Nanobody variants against an Arf-GAP domain-containing protein

The target was an Arf-GAP domain-containing protein from Mesangiospermae, possibly a single domain of it.

Target sequence: MKRKVEEDEKNEKIVRNLMKLPSNRRCINCNSQGPQYVCTNFSTFVCATCSGIHREFSHRVKSVSMATFTAEDVAALRECGNEVINHQLPNRQTQLIIF

Starting nanobody sequence: EVQLVESGGGLVQPGGSLRLSCAASGFTFSSYYMGWFRQAPGQEREFVAAIYSDGGIGDYSDSAEGRFTISRDNAKNTVYLQMNSLKPEDTGVYFCARKPPGGSARAYDVWGQGTQVTVSS

Predicted complex (target, then binder):
């Protein structure tokens, strides 16, 4: 059935639009430009290097270009993202713990 | 002619391991992303793992995460799937597939014939 493919493509577009928000253009962990991965444990955008570290901590990481996103993933990213996490963790020491 | 040929499947006991290989020919392997998919009888084909052209990890399905490892050797035009801690629900035909770097996450354009993996006590 074509319904799952259409849902995946819709969700992919939503995630790519969320990547355009200013706070999501920088890795939450190291502040590098242009993160291309999502850590679904925290609903954050992360760079390739930090995504590898998340995987070492058994966190779930999805590449924006190669993974599919569920409706639940998208809902969490809309409500959270890097901006919300930055506000919940107001100093740099707590950002290092978000792994 | 572009071809992907899987091998390494077989019968294994629960908890066992298998390493699948996918030999690529007829195209510039190092320019493409690669993925593994599987299909159980009576089920739709499902995503397992994907890898970038340079070997960076693209994604794992929830069922593969922590148990399977995708890798590639661009000198040998081969992509691999190391499967550990196998369960009966991993039984199925495993396909490798080629993905151009552009396009959507599911835009795989060439598929292998598959290799059978059976996990049974």
């Amino acid at each position: 059935m074509k319904r799952k493919v259409e849902e995946d493509e819709k969700n992919e577009k939503i995630v790519r639009n969320l990547m355009k928000l200013p706070s999501n253009r920088r890795c939450i962990n190291c502040n590098s430009q242009g993160p291309q991965y999502v850590c679904t444990n925290f609903s954050t955008f992360v760079c390739a290097t930090c995504s590898g570290i998340h995987r070492e901590f058994s966190h779930r990481v999805k590449s924006v270009s190669m993974a599919t996103f569920t409706a639940e993933d998208v809902a969490a990213l809309r409500e959270c993202g890097n901006e919300v996490i930055n506000h919940q963790l107001p100093n740099r020491q707590t950002q290092l713990i978000i792994f | 002619e572009v071809q992907l040929v899987e091998s390494g499947g077989g019968l294994v006991q629960p908890g066992g391991s298998l390493r699948l290989s996918c030999a690529a020919s007829g195209f510039t392997f190092s320019s493409y992303y690669m993925g593994w998919f599987r299909q159980a009888p009576g089920q739709e084909r499902e995503f397992v793992a994907a890898i970038y052209s340079d070997g960076g990890i693209g994604d794992y399905s929830d069922s593969a995460e922590g148990r399977f490892t995708i890798s590639r050797d661009n000198a040998k035009n081969t992509v691999y799937l190391q499967m550990n801690s196998l369960k009966p629900e991993d039984t199925g035909v495993y396909f490798c597939a080629r993905k151009p770097p552009g396009g959507s996450a599911r835009a795989y354009d060439v598929w292998g014939q598959g290799t059978q993996v059976t996990v049974s006590s």

All structures and binding effects described here were predicted by computation, and none was measured.

The binder was modified through Gly56→Asn in CDR2 (numbered sequentially along the chain), and its predicted affinity for the target rose. Glycine had made no consistent contact, whereas asparagine reached just far enough to brush the target's Tyr37 and Ala48. Nearby, the binder's Tyr52 exchanged its hydrogen bond to target Ser65 for a packing contact. A small polar side chain may have filled unused space, although such light contacts explained the gain only in part. This variant became the parent sequence.

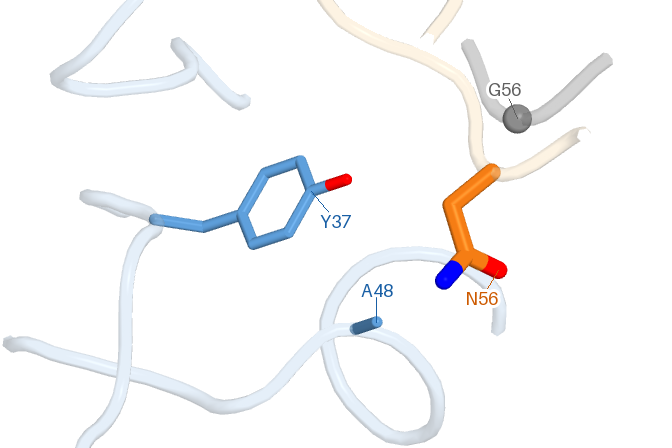
Gly56→Asn beside target Tyr37 and Ala48, with the old side chain in gray, the new one in orange and target residues in blue. Only one of the repeated predictions is pictured each time, with dashes for its possible hydrogen bonds; the discussion ignores those that don't recur across predictions.

Gly58→Ser in CDR2 together with Ala105→Lys in CDR3 was predicted, relative to the parent sequence, to be highly detrimental to binding. Gly58 had formed a backbone-to-backbone hydrogen bond with target Ser63. Ala105 had bonded through its backbone to target Glu12 and rested against Met66. The variant could not be placed reliably on the target, so its contacts were unknown. Larger side chains may have obstructed these close backbone approaches, but neither mutation could be blamed individually. Both were discarded.

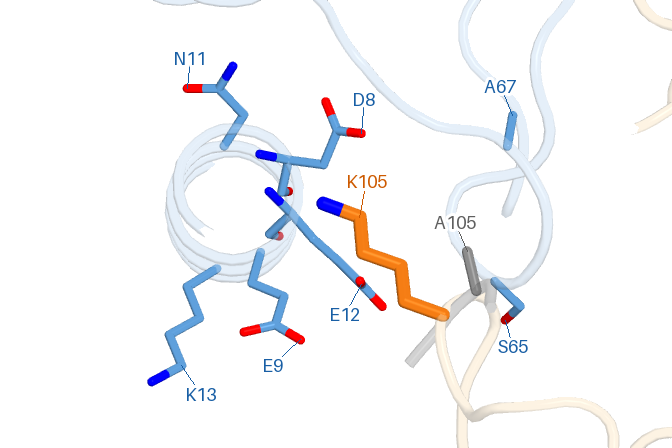
Ala105→Lys, overlaid on the parent's pose, among target residues including Glu9, Glu12, Lys13, Ser65 and Ala67.

When Tyr33→Ile was introduced into CDR1, modelled binding weakened sharply. The tyrosine had lain against target Met66, and with isoleucine no dependable binding arrangement emerged. Aromatic rings pair well with methionine, and in this parent, where the binder's Tyr52 also leaned on Met66, a shorter, branched side chain may have fitted poorly. Tyr33 stayed in the parent sequence.

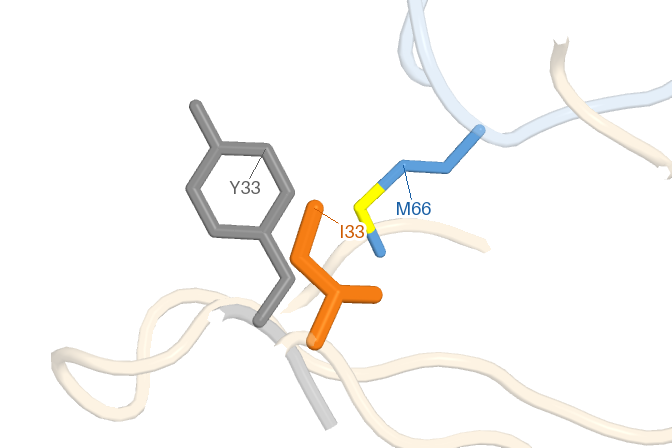
Tyr33→Ile next to target Met66.

According to the prediction, Tyr52→Ala in CDR2 with Ser104→Tyr in CDR3 made the binder better at holding the target. Tyr52 had contacted target Tyr37, Ser63, Ser65 and Met66, with a hydrogen bond to Ser63, and alanine kept only the Met66 contact. Ser104 had merely grazed target Glu12 and Ser65, while the new tyrosine lay along the helix bearing Glu9, Glu12 and Lys13 and hydrogen-bonded to Lys13. The binder's Ala105 also gained contact with target Ala67, and its Lys99 lost contact with Met66. Tyrosine can cover the aliphatic stems of charged residues while offering a hydroxyl to their tips, which may have helped, as might the reduced bulk near Met66. The two effects could not be separated, and both mutations entered the parent sequence.

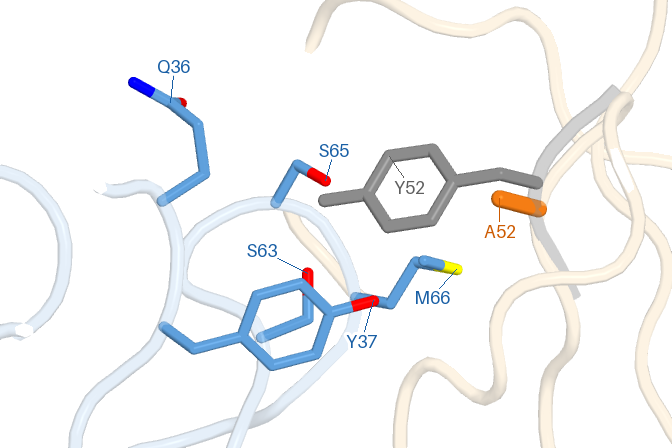
Tyr52→Ala with target Gln36, Tyr37, Ser63, Ser65 and Met66.

Next came Ala50→Trp in CDR2, which greatly worsened computed binding. Alanine had sat directly against target Met66, and the tryptophan variant had no trustworthy placement. The likely reason was crowding: a space suited to a methyl group would hardly admit an indole ring, however hydrophobic its partner. Ala50 was retained.

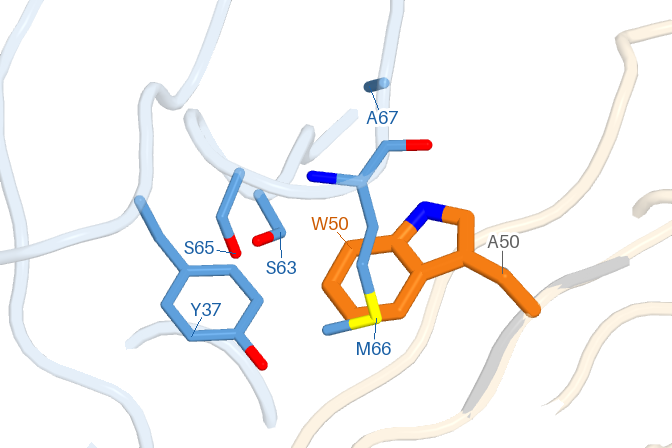
Ala50→Trp, superimposed on the parent's pose, with target Tyr37, Ser63, Ser65, Met66 and Ala67.

The binder was altered through Ile51→Val in CDR2, and its predicted affinity held about steady. Isoleucine and valine each only skimmed target Met66. Removing one carbon while keeping a branched hydrophobic side chain apparently mattered little to the interface. The parent sequence kept Ile51.

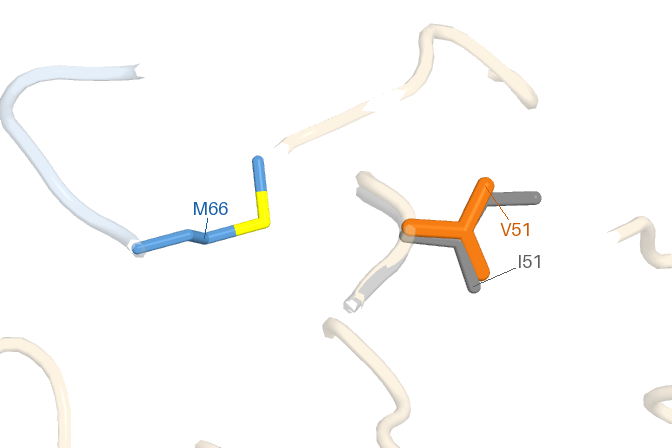
Ile51→Val near target Met66.

Arg106→Lys in CDR3 was, compared with the parent sequence, predicted to be very harmful to binding. Arginine had hydrogen-bonded to the backbone of target Met66 and lain against Thr68. Lysine preserved only the Thr68 contact, and the binder's Tyr104 lost both its packing and its hydrogen bond with target Lys13. Since the charge was unchanged, the reach and bonding geometry of the guanidinium group probably mattered, perhaps by holding CDR3 in position. The mutation was dropped.

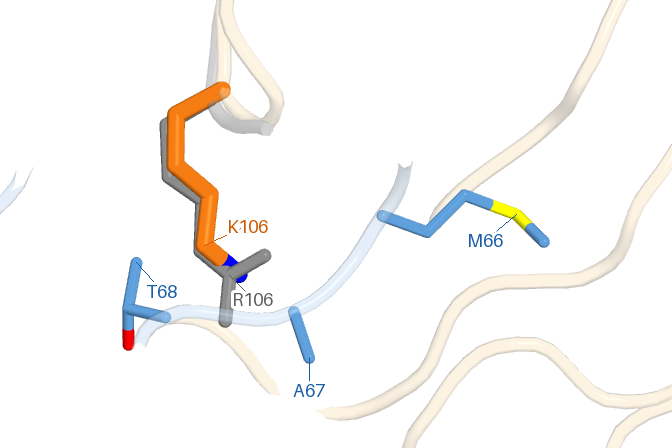
Arg106→Lys beside target Met66, Ala67 and Thr68.

When Gly58→Asn in CDR2 and Tyr104→Arg in CDR3 were introduced together, predicted binding became much weaker. In the parent, Gly58 had paired with the backbone of target Ser63, and Tyr104 had covered Glu9, Glu12 and Lys13. The modelled complex was too uncertain to show what replaced these contacts, and this variant alone could not assign the loss to either site. The parent sequence was unchanged.

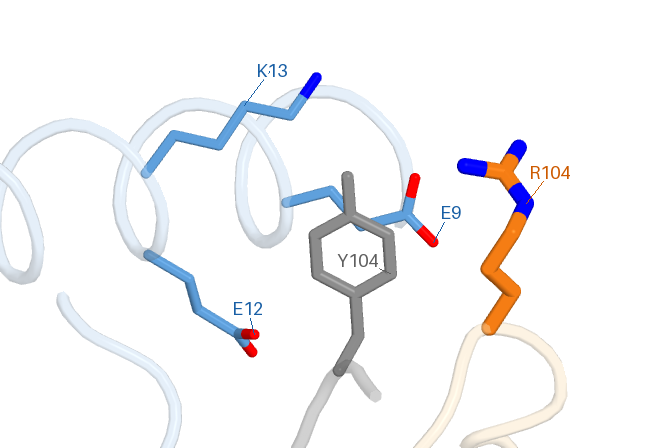
Tyr104→Arg, placed on the parent's pose, with target Glu9, Glu12 and Lys13.

By the prediction, Ile57→Leu in CDR2 made the binder far worse at holding the target. Isoleucine had rested on target Arg55 and bonded through its backbone to Tyr37, while leucine lay against Tyr37 and Ser51. The binder's Gly58 gave up its backbone bond with target Ser63 for one with Arg55, and its Asp59 picked up contact with Met66. Moving the side-chain branch by one carbon seemed to shift this stretch of CDR2 out of its favored alignment. Ile57 was kept.

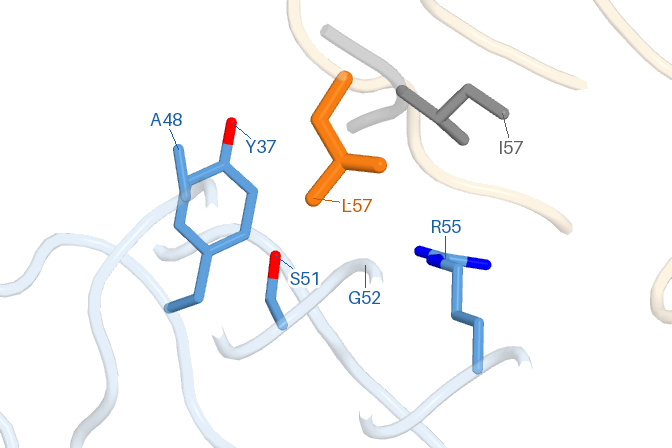
Ile57→Leu among target Tyr37, Ala48, Ser51, Gly52 and Arg55.

The next variant carried Asp59→Glu in CDR2, which worsened modelled binding. Both acids touched target Ala67, but only aspartate formed a salt bridge with Arg60, suggesting that the extra methylene misplaced the charge. The binder also lost the backbone bond from Ile57 to target Tyr37 and the hold of Tyr104 on Lys13. New contacts from its Asn56 to target Tyr37 and Ala48, and from its Glu65 to Arg60, evidently did not compensate. Asp59 remained.

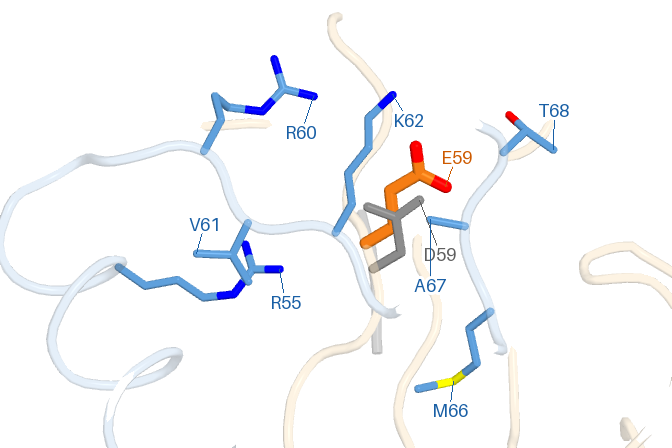
Asp59→Glu with target residues including Arg55, Arg60, Lys62 and Ala67.

The binder was changed through Ile57→Asp and Gly58→Leu in CDR2, and its predicted affinity fell steeply. The original pair had made backbone hydrogen bonds to target Tyr37 and Ser63, with the isoleucine against Arg55. No credible complex was obtained for the variant. Lost hydrophobic packing at 57, added bulk at 58, or both could have been responsible, and any attraction between aspartate and Arg55 was apparently insufficient. Neither mutation was kept.

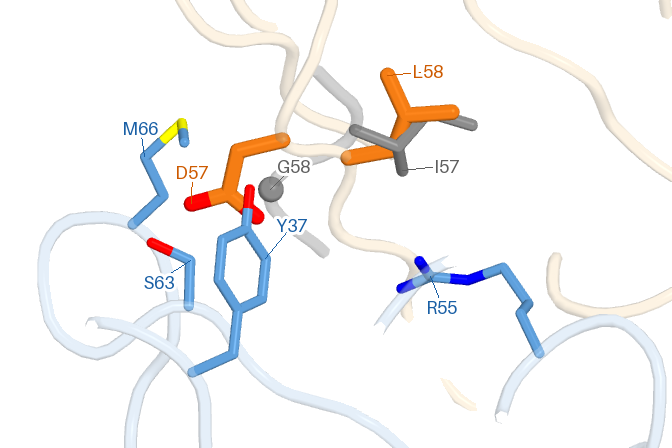
Ile57→Asp and Gly58→Leu, overlaid on the parent's pose, with target Tyr37, Arg55, Ser63 and Met66.

Gly103→His in CDR3 was expected, relative to the parent sequence, to be strongly detrimental to binding. Glycine had made only glancing contact with target Arg16, and histidine had similarly faint contact with Glu12 and Ser65. These contacts did not explain the loss. Glycine permits backbone angles that other residues resist, so the loop may have needed it to turn. The variant was set aside.

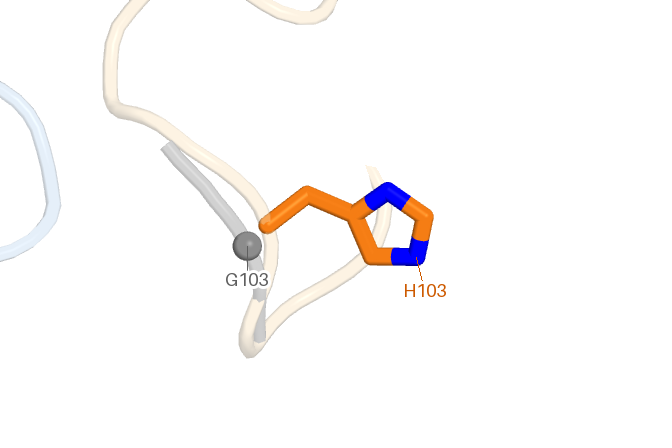
Gly103→His, with no target residue close enough to be drawn.

When Tyr104→Arg was introduced alone into CDR3, computed binding stayed about the same. Arginine replaced the tyrosine's broad contact along the target helix with packing and a salt bridge at Glu9, apparently an even trade. Elsewhere, the binder's Asn56 gained contacts with target Tyr37 and Ala48, its Glu65 settled against Arg60, and its Ile57 lost the bond to Tyr37. The result pointed to Gly58→Asn as the main liability when the two mutations had been combined. The parent sequence kept Tyr104.

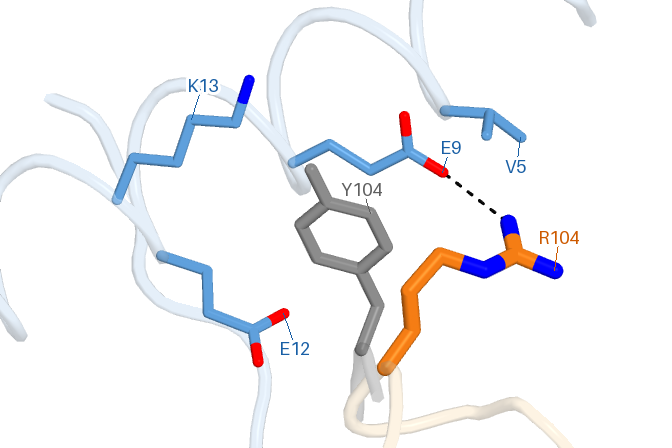
Tyr104→Arg beside target Val5, Glu9, Glu12 and Lys13.

According to the prediction, Tyr33→Ile in CDR1, repeated on the current parent, made the binder better at holding the target. Isoleucine lay against target Met66, as tyrosine had. The binder's Asn56 now hydrogen-bonded to target Tyr37 and Ser51 and rested on Ala48, while its Ala52 left Met66 and its Ile57 lost the bond to Tyr37. The same mutation had been very damaging before Tyr52→Ala and Ser104→Tyr were present, so its effect depended on one or both of them. Possibly, smaller residues at both 33 and 52 let CDR2 settle differently, or Tyr104 supplied enough support to permit the adjustment. Ile33 joined the parent sequence.

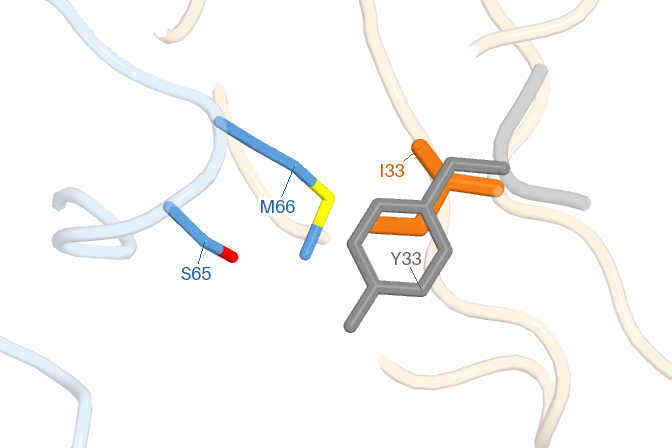
Tyr33→Ile with target Ser65 and Met66.

Then came Asp59→Asn in CDR2, which severely worsened predicted binding. Aspartate had formed a salt bridge with target Arg60 and touched Ala67, and the variant could not be positioned with any certainty. Asparagine is nearly the same size but neutral, so the lost charge was the likely cause. Together with the glutamate result, this suggested that both charge and length mattered. Asp59 was retained.

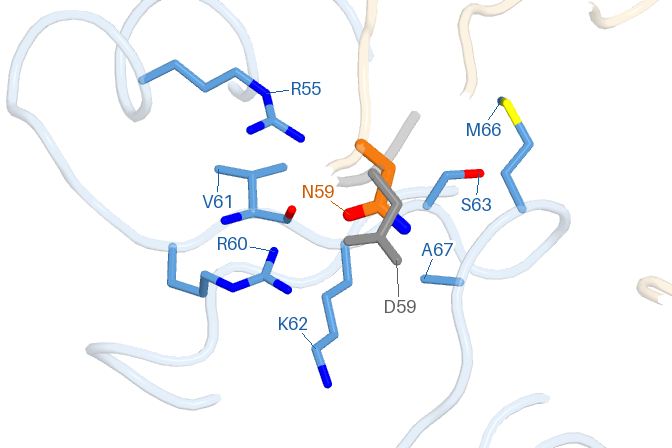
Asp59→Asn, superimposed on the parent's pose, with target residues including Arg55, Arg60, Lys62 and Ala67.

The binder was modified through Gly58→Tyr and Asp59→Pro in CDR2, and its computed affinity dropped sharply. The parent residues had supplied the backbone bond to target Ser63 and the salt bridge to Arg60, and the variant yielded no reliable complex. Proline removed the charge and restricted the backbone, while tyrosine added a large ring where the chains had run close together. Either could have sufficed, and both were rejected.

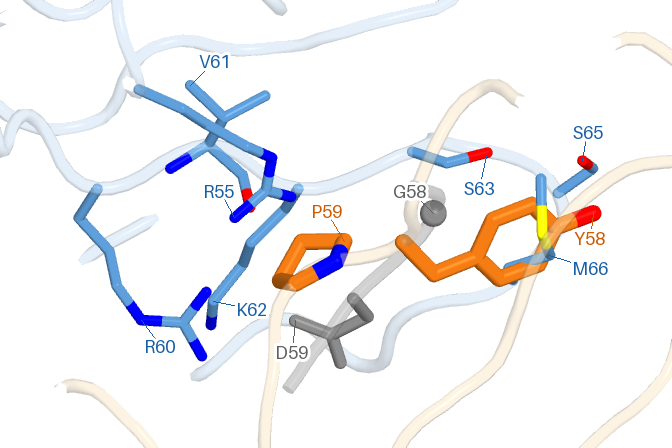
Gly58→Tyr and Asp59→Pro, placed on the parent's pose, with target residues including Arg55, Arg60, Ser63 and Met66.

Gly58→Leu in CDR2 with Ala105→Ser in CDR3 was predicted to be highly unfavorable for binding relative to the parent sequence. Gly58 had bonded to target Ser63, and Ala105 had bonded to Glu12 while nestling against Met66 and Ala67. The new contacts could not be established. Bulk at 58 was a plausible cause, consistent with the other variants there, but a hydroxyl in the nonpolar surroundings of 105 may also have contributed. Neither mutation was carried forward.

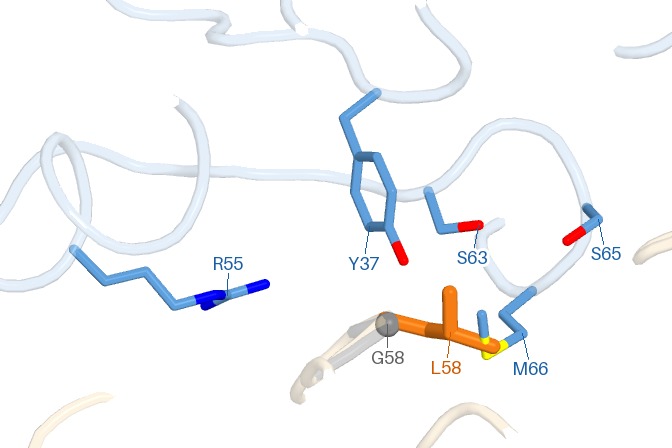
Gly58→Leu, overlaid on the parent's pose, with target Tyr37, Arg55, Ser63, Ser65 and Met66.

When Gly103→Lys was introduced into CDR3, modelled binding weakened greatly. Lysine, like glycine in this parent, only grazed target Glu12, and it formed no salt bridge. In CDR2, the binder's Asn56 lost its contacts with target Tyr37, Ala48 and Ser51, while its Ile57 regained the bond to Tyr37. As with histidine, a side chain here may have strained the loop, in this case changing how the binder sat. Gly103 stayed.

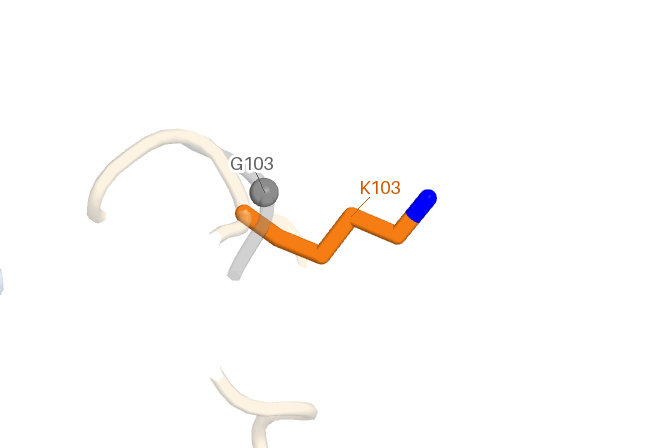
Gly103→Lys, with no target residue near enough to appear.

The best design overall carried Tyr33→Ile, Tyr52→Ala, Gly56→Asn and Ser104→Tyr. It was predicted to bind far better than the starting nanobody, and its interface was modelled with confidence.

Final sequence: EVQLVESGGGLVQPGGSLRLSCAASGFTFSSYIMGWFRQAPGQEREFVAAIASDGNIGDYSDSAEGRFTISRDNAKNTVYLQMNSLKPEDTGVYFCARKPPGGYARAYDVWGQGTQVTVSS

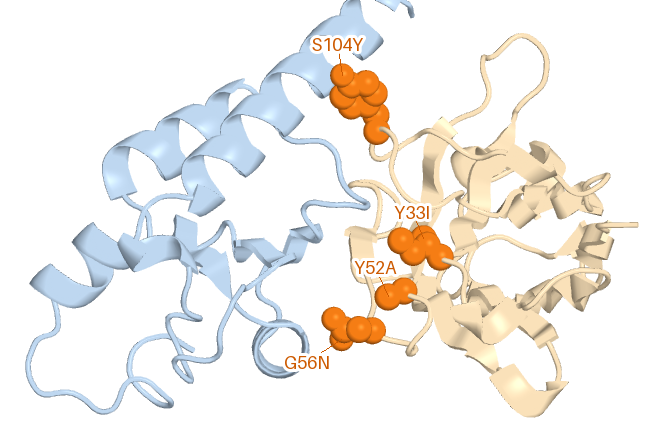
The whole final complex, with the target in pale blue, the binder in pale orange and the side chains that differ from the start as orange spheres.

The predictions favored a binder that surrounded target Met66 with compact hydrophobic side chains: Ala50, Ala105 and Ile33, the last only once Ala52 and Tyr104 were in place. In CDR2 they favored a polar Asn56 facing target Tyr37 and Ser51, a beta-branched Ile57 against Arg55, Gly58 for backbone pairing with Ser63, and a short, acidic Asp59 for Arg60. The binder's framework residues Tyr60, Asp62 and Glu65 also engaged that basic patch, although they were never varied. In CDR3, the preference was for glycine at 103, tyrosine or arginine at 104 against the target's charged helix, and arginine at 106 to reach the Met66 backbone.

The predictions argued against a large ring at binder position 50, histidine or lysine at 103, and replacement of Gly58, though that glycine was only ever changed alongside another residue. They also disfavored the seemingly conservative Ile57→Leu, Asp59→Glu, Asp59→Asn and Arg106→Lys, at positions where this target appeared to require a particular shape, length or charge.